# An antibody Fv against BolA

The target is the BolA protein from Rhodobacterales.

Target sequence: MRLDAQIRDRLQAAFRPQRLEVINESAQHAGHAGDDGSGESHWRVRISDESFEGQSRIARHRAIHAAIGRDLMDRIHALAIEIG

Starting Fv, numbered sequentially along each chain: VH: EVQLVESGPALVKPTQTLTLTCSFSGFSLSTSEVNISWIRQPPGKALEWLALILTGPTLDYITYSSSLKTRLTISKDTSKSQVVLTMTNMDPVDTATYYCARLYDFDKGDDDALDLWGRGTLVTVSS VL: QPVLTQPPSASGTPGQRVTISCSGSSSNIGAGSVSWYQQVPGTAPKLLIYGNNKRPSGVPDRFSGSKSATSASLAISGLQSEDEADYYCAADDPYIPGTVVFGGGTKLTVL

Predicted complex (target, then binder):
Amino acid sequence: MRLDAQIRDRLQAAFRPQRLEVINESAQHAGHAGDDGSGESHWRVRISDESFEGQSRIARHRAIHAAIGRDLMDRIHALAIEIG
Amino acid sequence: EVQLVESGPALVKPTQTLTLTCSFSGFSLSTSEVNISWIRQPPGKALEWLALILTGPTLDYITYSSSLKTRLTISKDTSKSQVVLTMTNMDPVDTATYYCARLYDFDKGDDDALDLWGRGTLVTVSS
Amino acid sequence: QPVLTQPPSASGTPGQRVTISCSGSSSNIGAGSVSWYQQVPGTAPKLLIYGNNKRPSGVPDRFSGSKSATSASLAISGLQSEDEADYYCAADDPYIPGTVVFGGGTKLTVL
Repeated sequence: MRLDAQIRDRLQAAFRPQRLEVINESAQHAGHAGDDGSGESHWRVRISDESFEGQSRIARHRAIHAAIGRDLMDRIHALAIEIG
Repeated sequence: EVQLVESGPALVKPTQTLTLTCSFSGFSLSTSEVNISWIRQPPGKALEWLALILTGPTLDYITYSSSLKTRLTISKDTSKSQVVLTMTNMDPVDTATYYCARLYDFDKGDDDALDLWGRGTLVTVSS
Repeated sequence: QPVLTQPPSASGTPGQRVTISCSGSSSNIGAGSVSWYQQVPGTAPKLLIYGNNKRPSGVPDRFSGSKSATSASLAISGLQSEDEADYYCAADDPYIPGTVVFGGGTKLTVL
């Protein structure tokens, strides 16, 4: 199963977000540090959800990482998160 | 009073692996939300960020400096209230004072910073 | 090619106001949050400013911070001899918390 579909499914299940984009940025990092050649190493998530109101930046990041889960997070070199 | 203390070898030979420990003292031993960064400073030079661990009850989030990612591993030992950094293939250019520091979450907004630093430990890599 | 550029040195006399600049880009200083650290020689850094312009408890109000789209500034009013130290700006990544880039540092001498 493709990693983008798995990430999207887990975030959708955990948050029911108003906005959710899962973007593979791995091609932009091909041949650089952190590139493992999988084509699935560098990701960007754009997400908005009412549950993030009143949470700190660190708390929002913890919640998103918990929703994605250890198994998928272990396959990712870099994850950028845009809240809004 | 919360304190961080770095420990590890003062002298390392080129190619060896460095292991550093950041120990917590002066508070309850709950570790579910500890946020620790590692920073180094070569003698007379600038601070350089190395790695971060955001601990959680079920999952830790870890990120590394992109230039050093292949050489760094960070982990936690909850039972000892410790965070451990390893750095492989040490070279004389890695001679520096190594600090651990807490990333603190101010004001429940987007304001966080390194508010508590250990005293640092000097690691010399002989040529 | 430092990501954040600070003057290597600055100086002032007791009672003066001194500013220390930190030049970067819209992608780091503009988009992220700036903090400042004071390092007295032989000691660990100490947090001075967080969130661009906020002081943690115990930091005197004669220290202040500001930023623009591409630069940040630390101001020290009523300069004192104990302010002689190295000062580092830092910008965090707006999308990856705790991932910081430090400036090269500024050595402040109090004459």

All structures and binding changes here come from computational prediction, not measurement.

## CDR-H2 and CDR-L3

Step 1. VH Tyr61 packs on target His65, and VL Pro97 on target Arg57 and His61. Do VH Tyr61 to Met and VL Pro97 to Leu loosen the predicted hold on the target?

Result: No, the modelled hold becomes firmer, and this design becomes the parent sequence. Both retain the old contacts, while Met61 adds target His61 and Leu97 adds target Ile58. These flexible, nonpolar side chains probably fit the helix surface better, though their contributions cannot be separated.

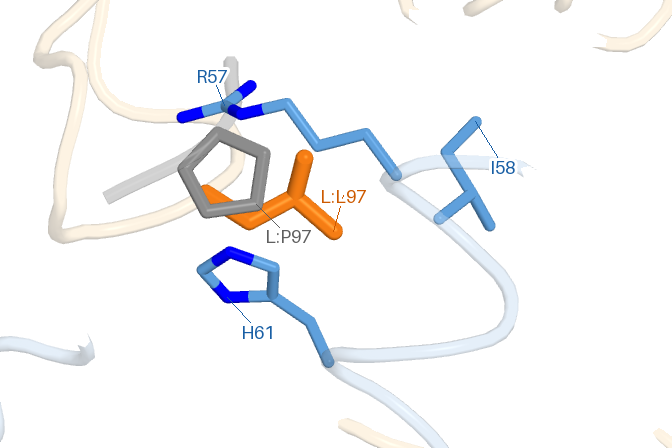
VL Pro97 to Leu beside target Arg57, Ile58 and His61, with the old side chain gray, the new one orange and target residues blue. Throughout, dashed lines are the polar contacts of just the one model drawn; the discussion ignores those that don't recur across predictions.

Step 2. VL Asp92 forms a salt bridge with target Arg57. VL Tyr95 packs along the target strand from Ala80 to Glu82, pairing backbones with Ile81. With VL Asp92 to Tyr and Tyr95 to Arg, does the variant gain or lose predicted affinity?

Result: It loses predicted affinity, so the parent sequence stays. Tyr92 merely packs on target Arg57, and Arg95 keeps only the Glu82 contact. Losing either the salt bridge or the strand pairing could be responsible.

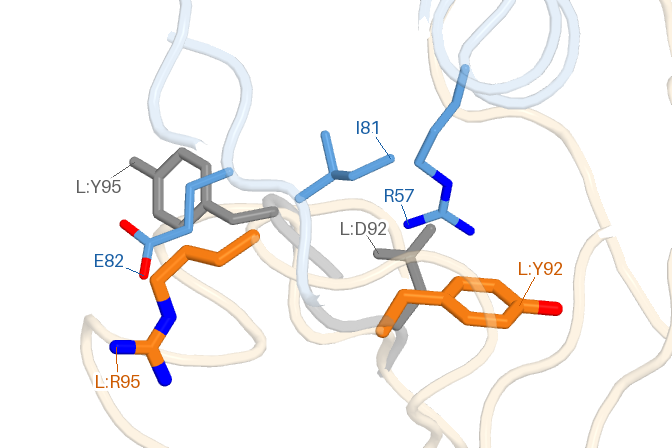
VL Tyr95 to Arg and Asp92 to Tyr near target Arg57, Ile81 and Glu82, with the old binder overlaid on the new pose.

Step 3. VH Asp60 has no lasting target contact, while VL Tyr95 lies along the strand. Gain, loss or no change from VH Asp60 to Ser and VL Tyr95 to Met?

Result: A predicted loss, and neither is kept. Ser60 stays clear of the target, and Met95 preserves the packing and backbone pairing. The contacts do not explain the drop, although a flat ring may cover the strand better.

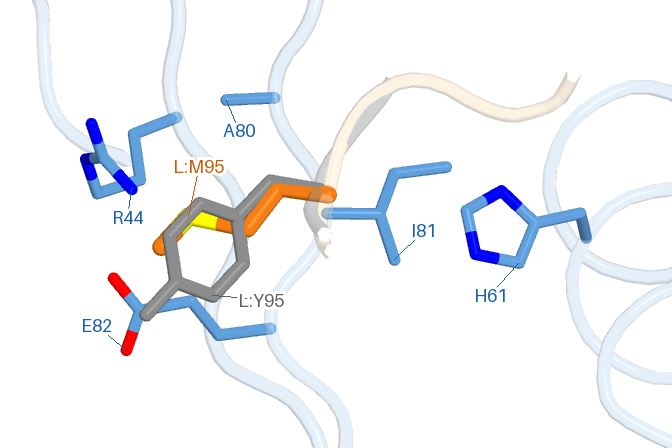
VL Tyr95 to Met with target Arg44, His61 and Ala80 to Glu82.

## CDR-H3 at target Ser56 to Ile58

Step 4. VH Asp105 hydrogen-bonds to target Ser56, VH Asp112 forms a salt bridge with Arg57, and both pack on Ile58. VH Asp110 contacts target Arg57 and pairs with Arg60, while VL Thr99 has no lasting contact. Do VH Asp105 to Glu, Asp110 to Asn and Asp112 to Glu, with VL Thr99 to Tyr, reduce predicted affinity?

Result: No, they raise predicted affinity, and all four enter the parent sequence. Both glutamates preserve their predecessors' contacts, while Asn110 and Tyr99 make no steady ones. VL Asp92 loses its salt bridge. The longer acids may reach their partners more comfortably, but no substitution is tested alone.

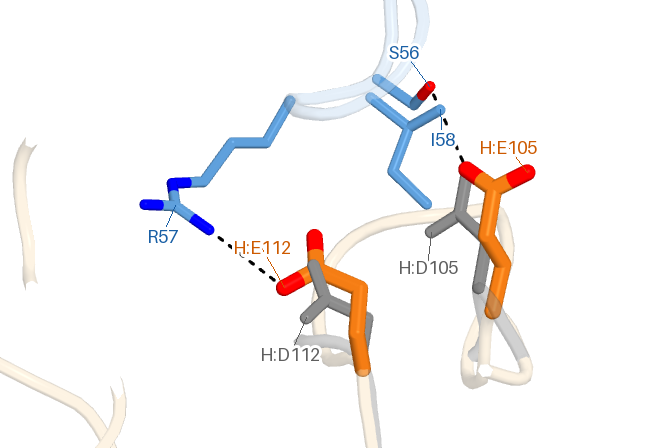
VH Asp112 to Glu and Asp105 to Glu beside target Ser56, Arg57 and Ile58.

Step 5. VH Met61 packs on target His61 and His65, and VH Glu112 engages Arg57 and Ile58. VH Lys108 and Gly109 only graze the target around Ser56. Are VH Met61 to Tyr, Lys108 to Tyr, Gly109 to Thr and Glu112 to Asp an upgrade on the parent sequence?

Result: No, they are a predicted downgrade and are dropped. Tyr61 touches both histidines, and Tyr108 and Thr109 remain peripheral. Asp112 loses the salt bridge and most of its packing, suggesting that the extra reach of glutamate helps here.

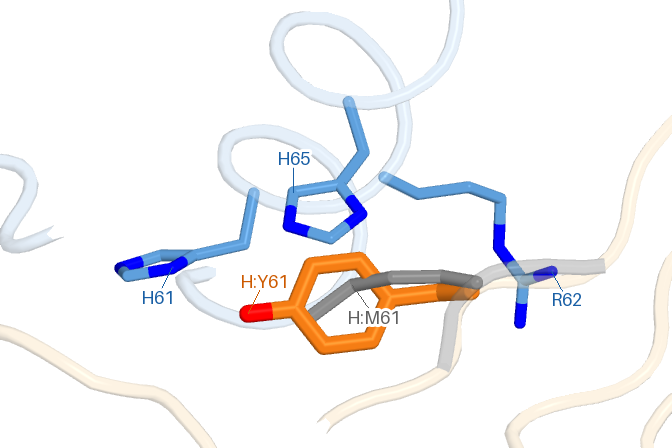
VH Met61 to Tyr near target His61, Arg62 and His65.

## The target's helix and neighbouring strand

Step 6. The backbone of VH Thr55 hydrogen-bonds to target Arg62, and VL Tyr95 covers target Ala80 to Glu82. Which label fits VH Thr55 to Gln with VL Tyr95 to Val: beneficial, detrimental or neutral?

Result: Strongly detrimental in the prediction, so the parent sequence stands. The backbone bonds from VH positions 55 and 59 to target Arg62 both disappear. Val95 keeps the strand pairing but no longer reaches target Glu82. A disturbed CDR-H2 and reduced strand coverage may both contribute.

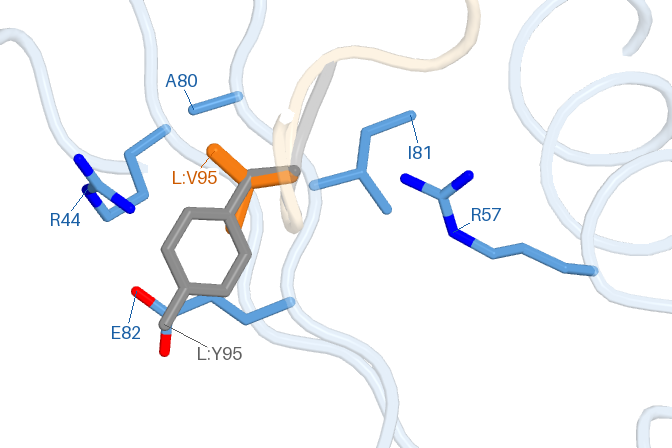
VL Tyr95 to Val with target Arg44, Arg57 and Ala80 to Glu82.

Step 7. VL Tyr95 rests on the strand, and VL Leu97 now packs on target Ile58 and His61. Do VL Tyr95 to Met and Leu97 to Lys weaken the predicted hold?

Result: Yes, the modelled hold is greatly reduced, and both are discarded. No reliable binding pose emerges. Met95 accompanied a smaller loss in step 3, so suspicion falls on Lys97, which would put positive charge on a nonpolar patch beside target Arg57.

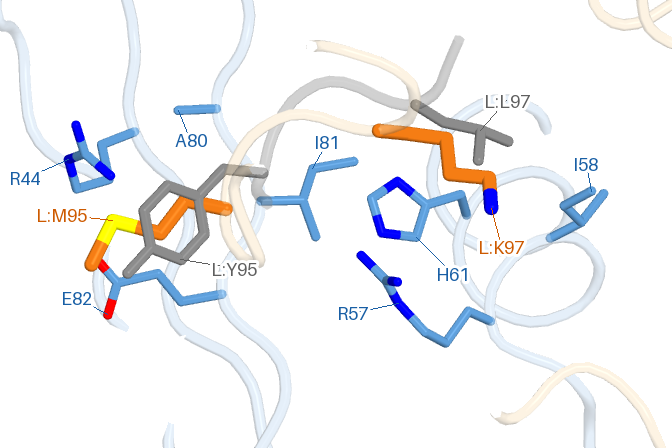
VL Tyr95 to Met and Leu97 to Lys near target Arg57, Ile58, His61 and Ala80 to Glu82.

Step 8. VH Met61 and VL Leu97 share target His61, and touch His65 and Ile58 respectively. Does restoring the starting residues, VH Met61 to Tyr and VL Leu97 to Pro, gain or lose predicted affinity?

Result: Predicted affinity falls sharply, and the parent sequence is retained. Tyr61 touches only target His65, and Pro97 only His61. The binder shifts, gaining bonds to target Arg62 from VH Glu33 and Asn35 but losing the one from Leu59, along with those from VH Lys69 to target Met73 and Ile76. The Met and Leu pair seems to help seat the whole Fv.

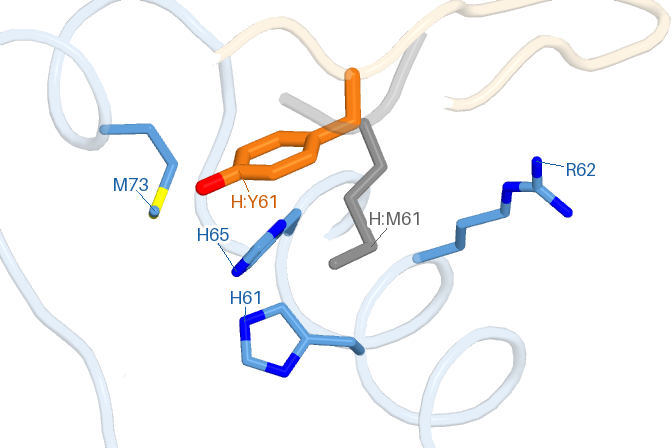
VH Met61 to Tyr with target His61, Arg62, His65 and Met73.

Step 9. VL Tyr95 and Leu97 cover the strand and helix respectively. Gain, loss or no change from VL Tyr95 to Arg and Leu97 to Tyr?

Result: A large predicted loss, so neither is carried forward. The pose moves, and Tyr97 packs on target Arg57, Ile58 and His61. Arg95 keeps the backbone pairing but loses its packing and sits near target Arg44, where the like charges probably repel.

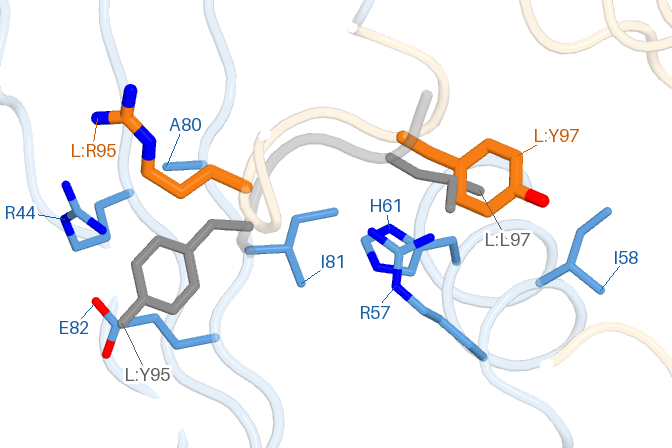
VL Tyr95 to Arg and Leu97 to Tyr near target Arg44, Ile58, His61 and Ile81.

## Around target Ile58 and Arg62

Step 10. Neither VH Ala113 nor VL Asp92 touches the target consistently in the parent sequence. Do VH Ala113 to Asp and VL Asp92 to Gln reduce predicted affinity?

Result: No, predicted affinity rises, and both join the parent sequence. Neither new residue makes a lasting contact, but VH Leu54 and Leu103 now pack on target Ile58. The benefit is probably indirect, perhaps through loop positioning.

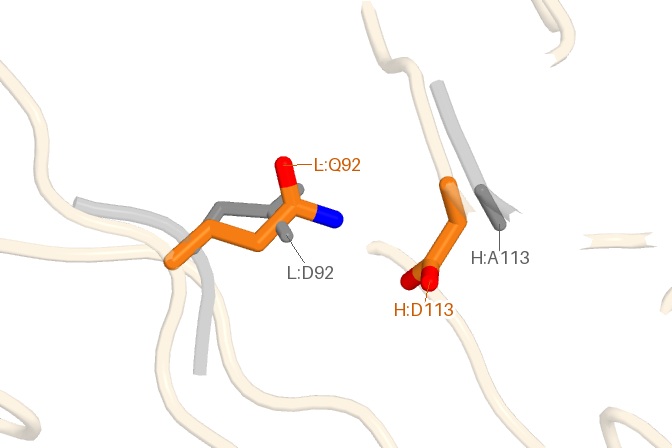
VL Asp92 to Gln and VH Ala113 to Asp, with no target residue close enough to draw.

Step 11. VH Leu54 packs on target Ile58 and bonds through its backbone to Arg62. VH Glu112 engages target Arg57 and Ile58. Are VH Leu54 to Asp and Glu112 to Ala an upgrade?

Result: No, this is a predicted downgrade, and the parent sequence remains. Asp54 forms a salt bridge with target Arg62, but the backbone bonds from VH positions 54, 55 and 59 vanish. Ala112 cannot pair with target Arg57 and only brushes Ile58. One new salt bridge apparently cannot repay these losses.

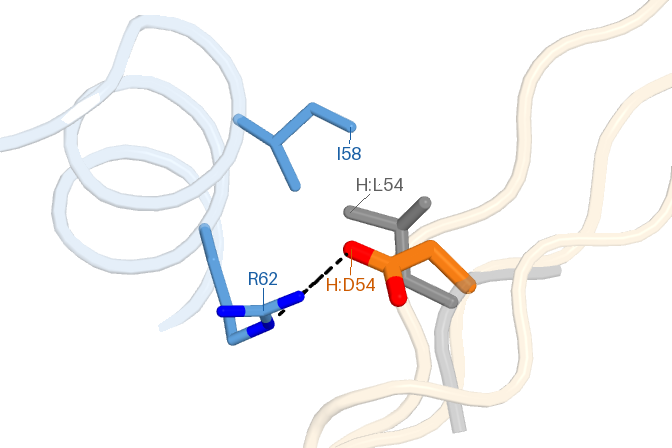
VH Leu54 to Asp beside target Ile58 and Arg62.

Step 12. VH Leu54 contacts target Ile58 and Arg62, and the VH Asp60 backbone now bonds to Arg70. VL Tyr95 and Leu97 cover the strand and helix. Are VH Leu54 to Asp and Asp60 to Trp, with VL Tyr95 to Arg and Leu97 to Tyr, beneficial, detrimental or neutral?

Result: Detrimental in the prediction, and all are dropped. Trp60 packs on target His65, Ala66, Gly69 and Arg70, and Tyr97 adds Arg57. Asp54 again trades backbone bonds for a salt bridge, while Arg95 stays on the strand but near target Arg44. Those two costs may outweigh the added packing.

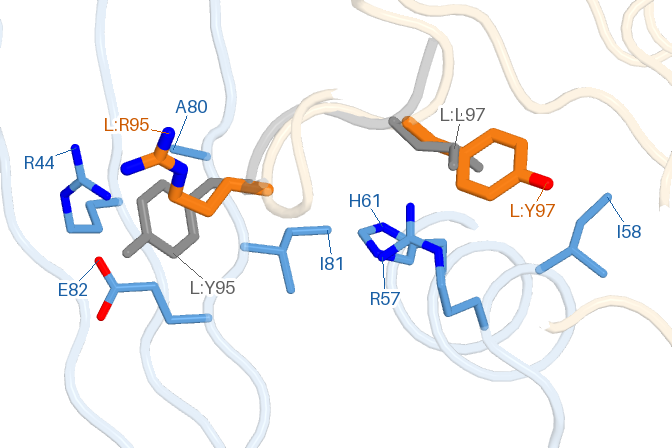
VL Tyr95 to Arg and Leu97 to Tyr with target Arg44, Arg57, His61 and Ala80 to Glu82.

## The loops along the target helix

Step 13. VH Thr58 has no regular target contact, while VH Met61 packs on target His61 and His65. Do VH Thr58 to Val and Met61 to Tyr loosen the predicted hold?

Result: Yes, the modelled hold is reduced, leaving the parent sequence unchanged. Val58 stays clear, and Tyr61 keeps both histidines and adds a hydrogen bond to His65. However, VH framework residues Ser66, Ser67 and Lys69 lose contacts with target His77, Ala33 and Met73 respectively. The rigid ring may seat the heavy chain less well.

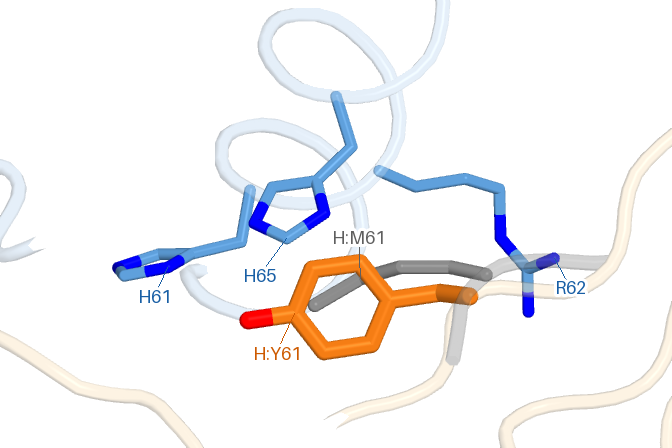
VH Met61 to Tyr beside target His61, Arg62 and His65.

Step 14. VH Leu59 packs on target Ala66 and bonds through its backbone to Arg62, while VH Gly109 skims Ser56 and Arg57. With VH Leu59 to Ile and Gly109 to Phe, is predicted affinity gained or lost?

Result: Neither; predicted affinity is roughly conserved, and the parent sequence stays. Ile59 keeps the bond but loses target Ala66, and VH Leu54 leaves Ile58. Phe109 packs on target Gly54 and Gln55, possibly offsetting those losses.

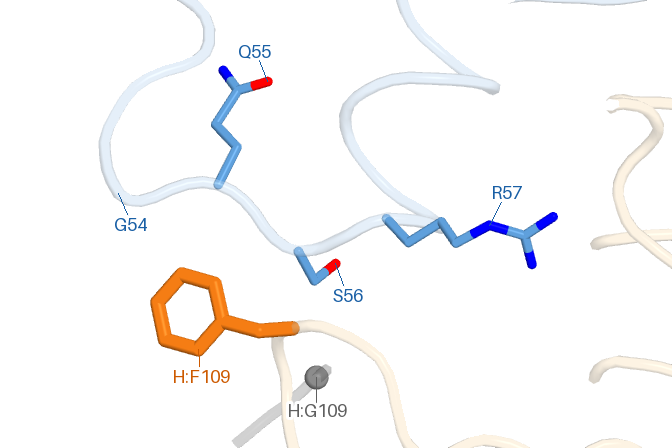
VH Gly109 to Phe near target Gly54, Gln55, Ser56 and Arg57.

Step 15. VH Leu103, VH Glu105 and VL Leu97 all pack on target Ile58. Glu105 also bonds to target Ser56, Leu97 touches His61, and VH Gly109 lies at the edge. Gain, loss or no change from VH Leu103 to Val, Glu105 to Asn and Gly109 to Ser, with VL Leu97 to Trp?

Result: A large predicted loss, and none is kept. The binding pose is too uncertain to assign contacts. Shortening two side chains around target Ile58 while enlarging a third plausibly spoils the fit.

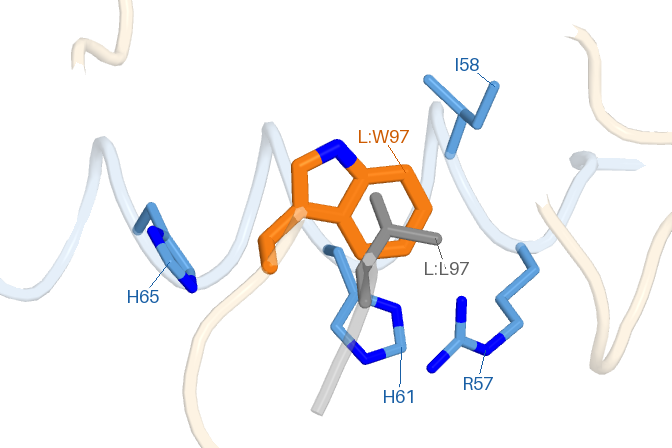
VL Leu97 to Trp with target Arg57, Ile58, His61 and His65.

## What BolA wants from a binder

The best design comes from step 10 and is predicted to bind far better than the start, with a confidently modelled interface. It carries the substitutions from steps 1, 4 and 10.

Its sequence: VH: EVQLVESGPALVKPTQTLTLTCSFSGFSLSTSEVNISWIRQPPGKALEWLALILTGPTLDMITYSSSLKTRLTISKDTSKSQVVLTMTNMDPVDTATYYCARLYEFDKGNDEDLDLWGRGTLVTVSS VL: QPVLTQPPSASGTPGQRVTISCSGSSSNIGAGSVSWYQQVPGTAPKLLIYGNNKRPSGVPDRFSGSKSATSASLAISGLQSEDEADYYCAAQDPYILGYVVFGGGTKLTVL

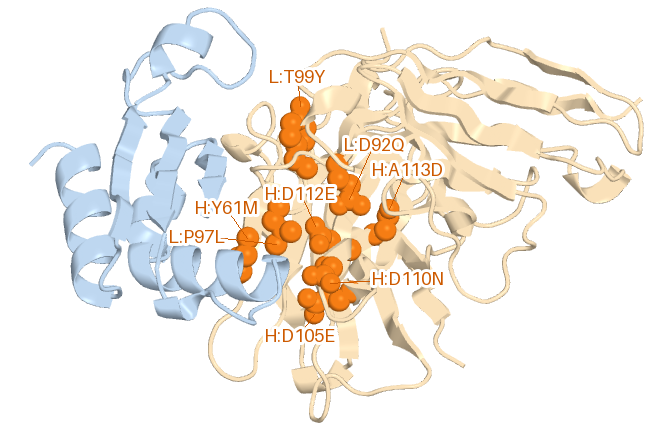
The whole final complex, with the target pale blue, the binder pale orange and side chains that differ from the start as orange spheres.

The predictions favor nonpolar packing on the target helix. VH Leu54, VH Leu103 and VL Leu97 surround target Ile58, while flexible VH Met61 covers His61 and His65. Beside this patch they favor long acids, with VH Glu105 reaching target Ser56 and VH Glu112 pairing with Arg57.

On the target strand, they favor the aromatic VL Tyr95, with its backbone paired to Ile81. Target Arg62 appears best served by backbone bonds from VH Leu54, Thr55 and Leu59, and VH Lys69 adds bonds to the backbone of target Met73 and Ile76.

The predictions argue against positive charge at VL 95 or 97, shorter side chains at VH 112, Asp at VH 54 and Tyr at VH 61. Each was tested alongside other substitutions, so these preferences remain inferences.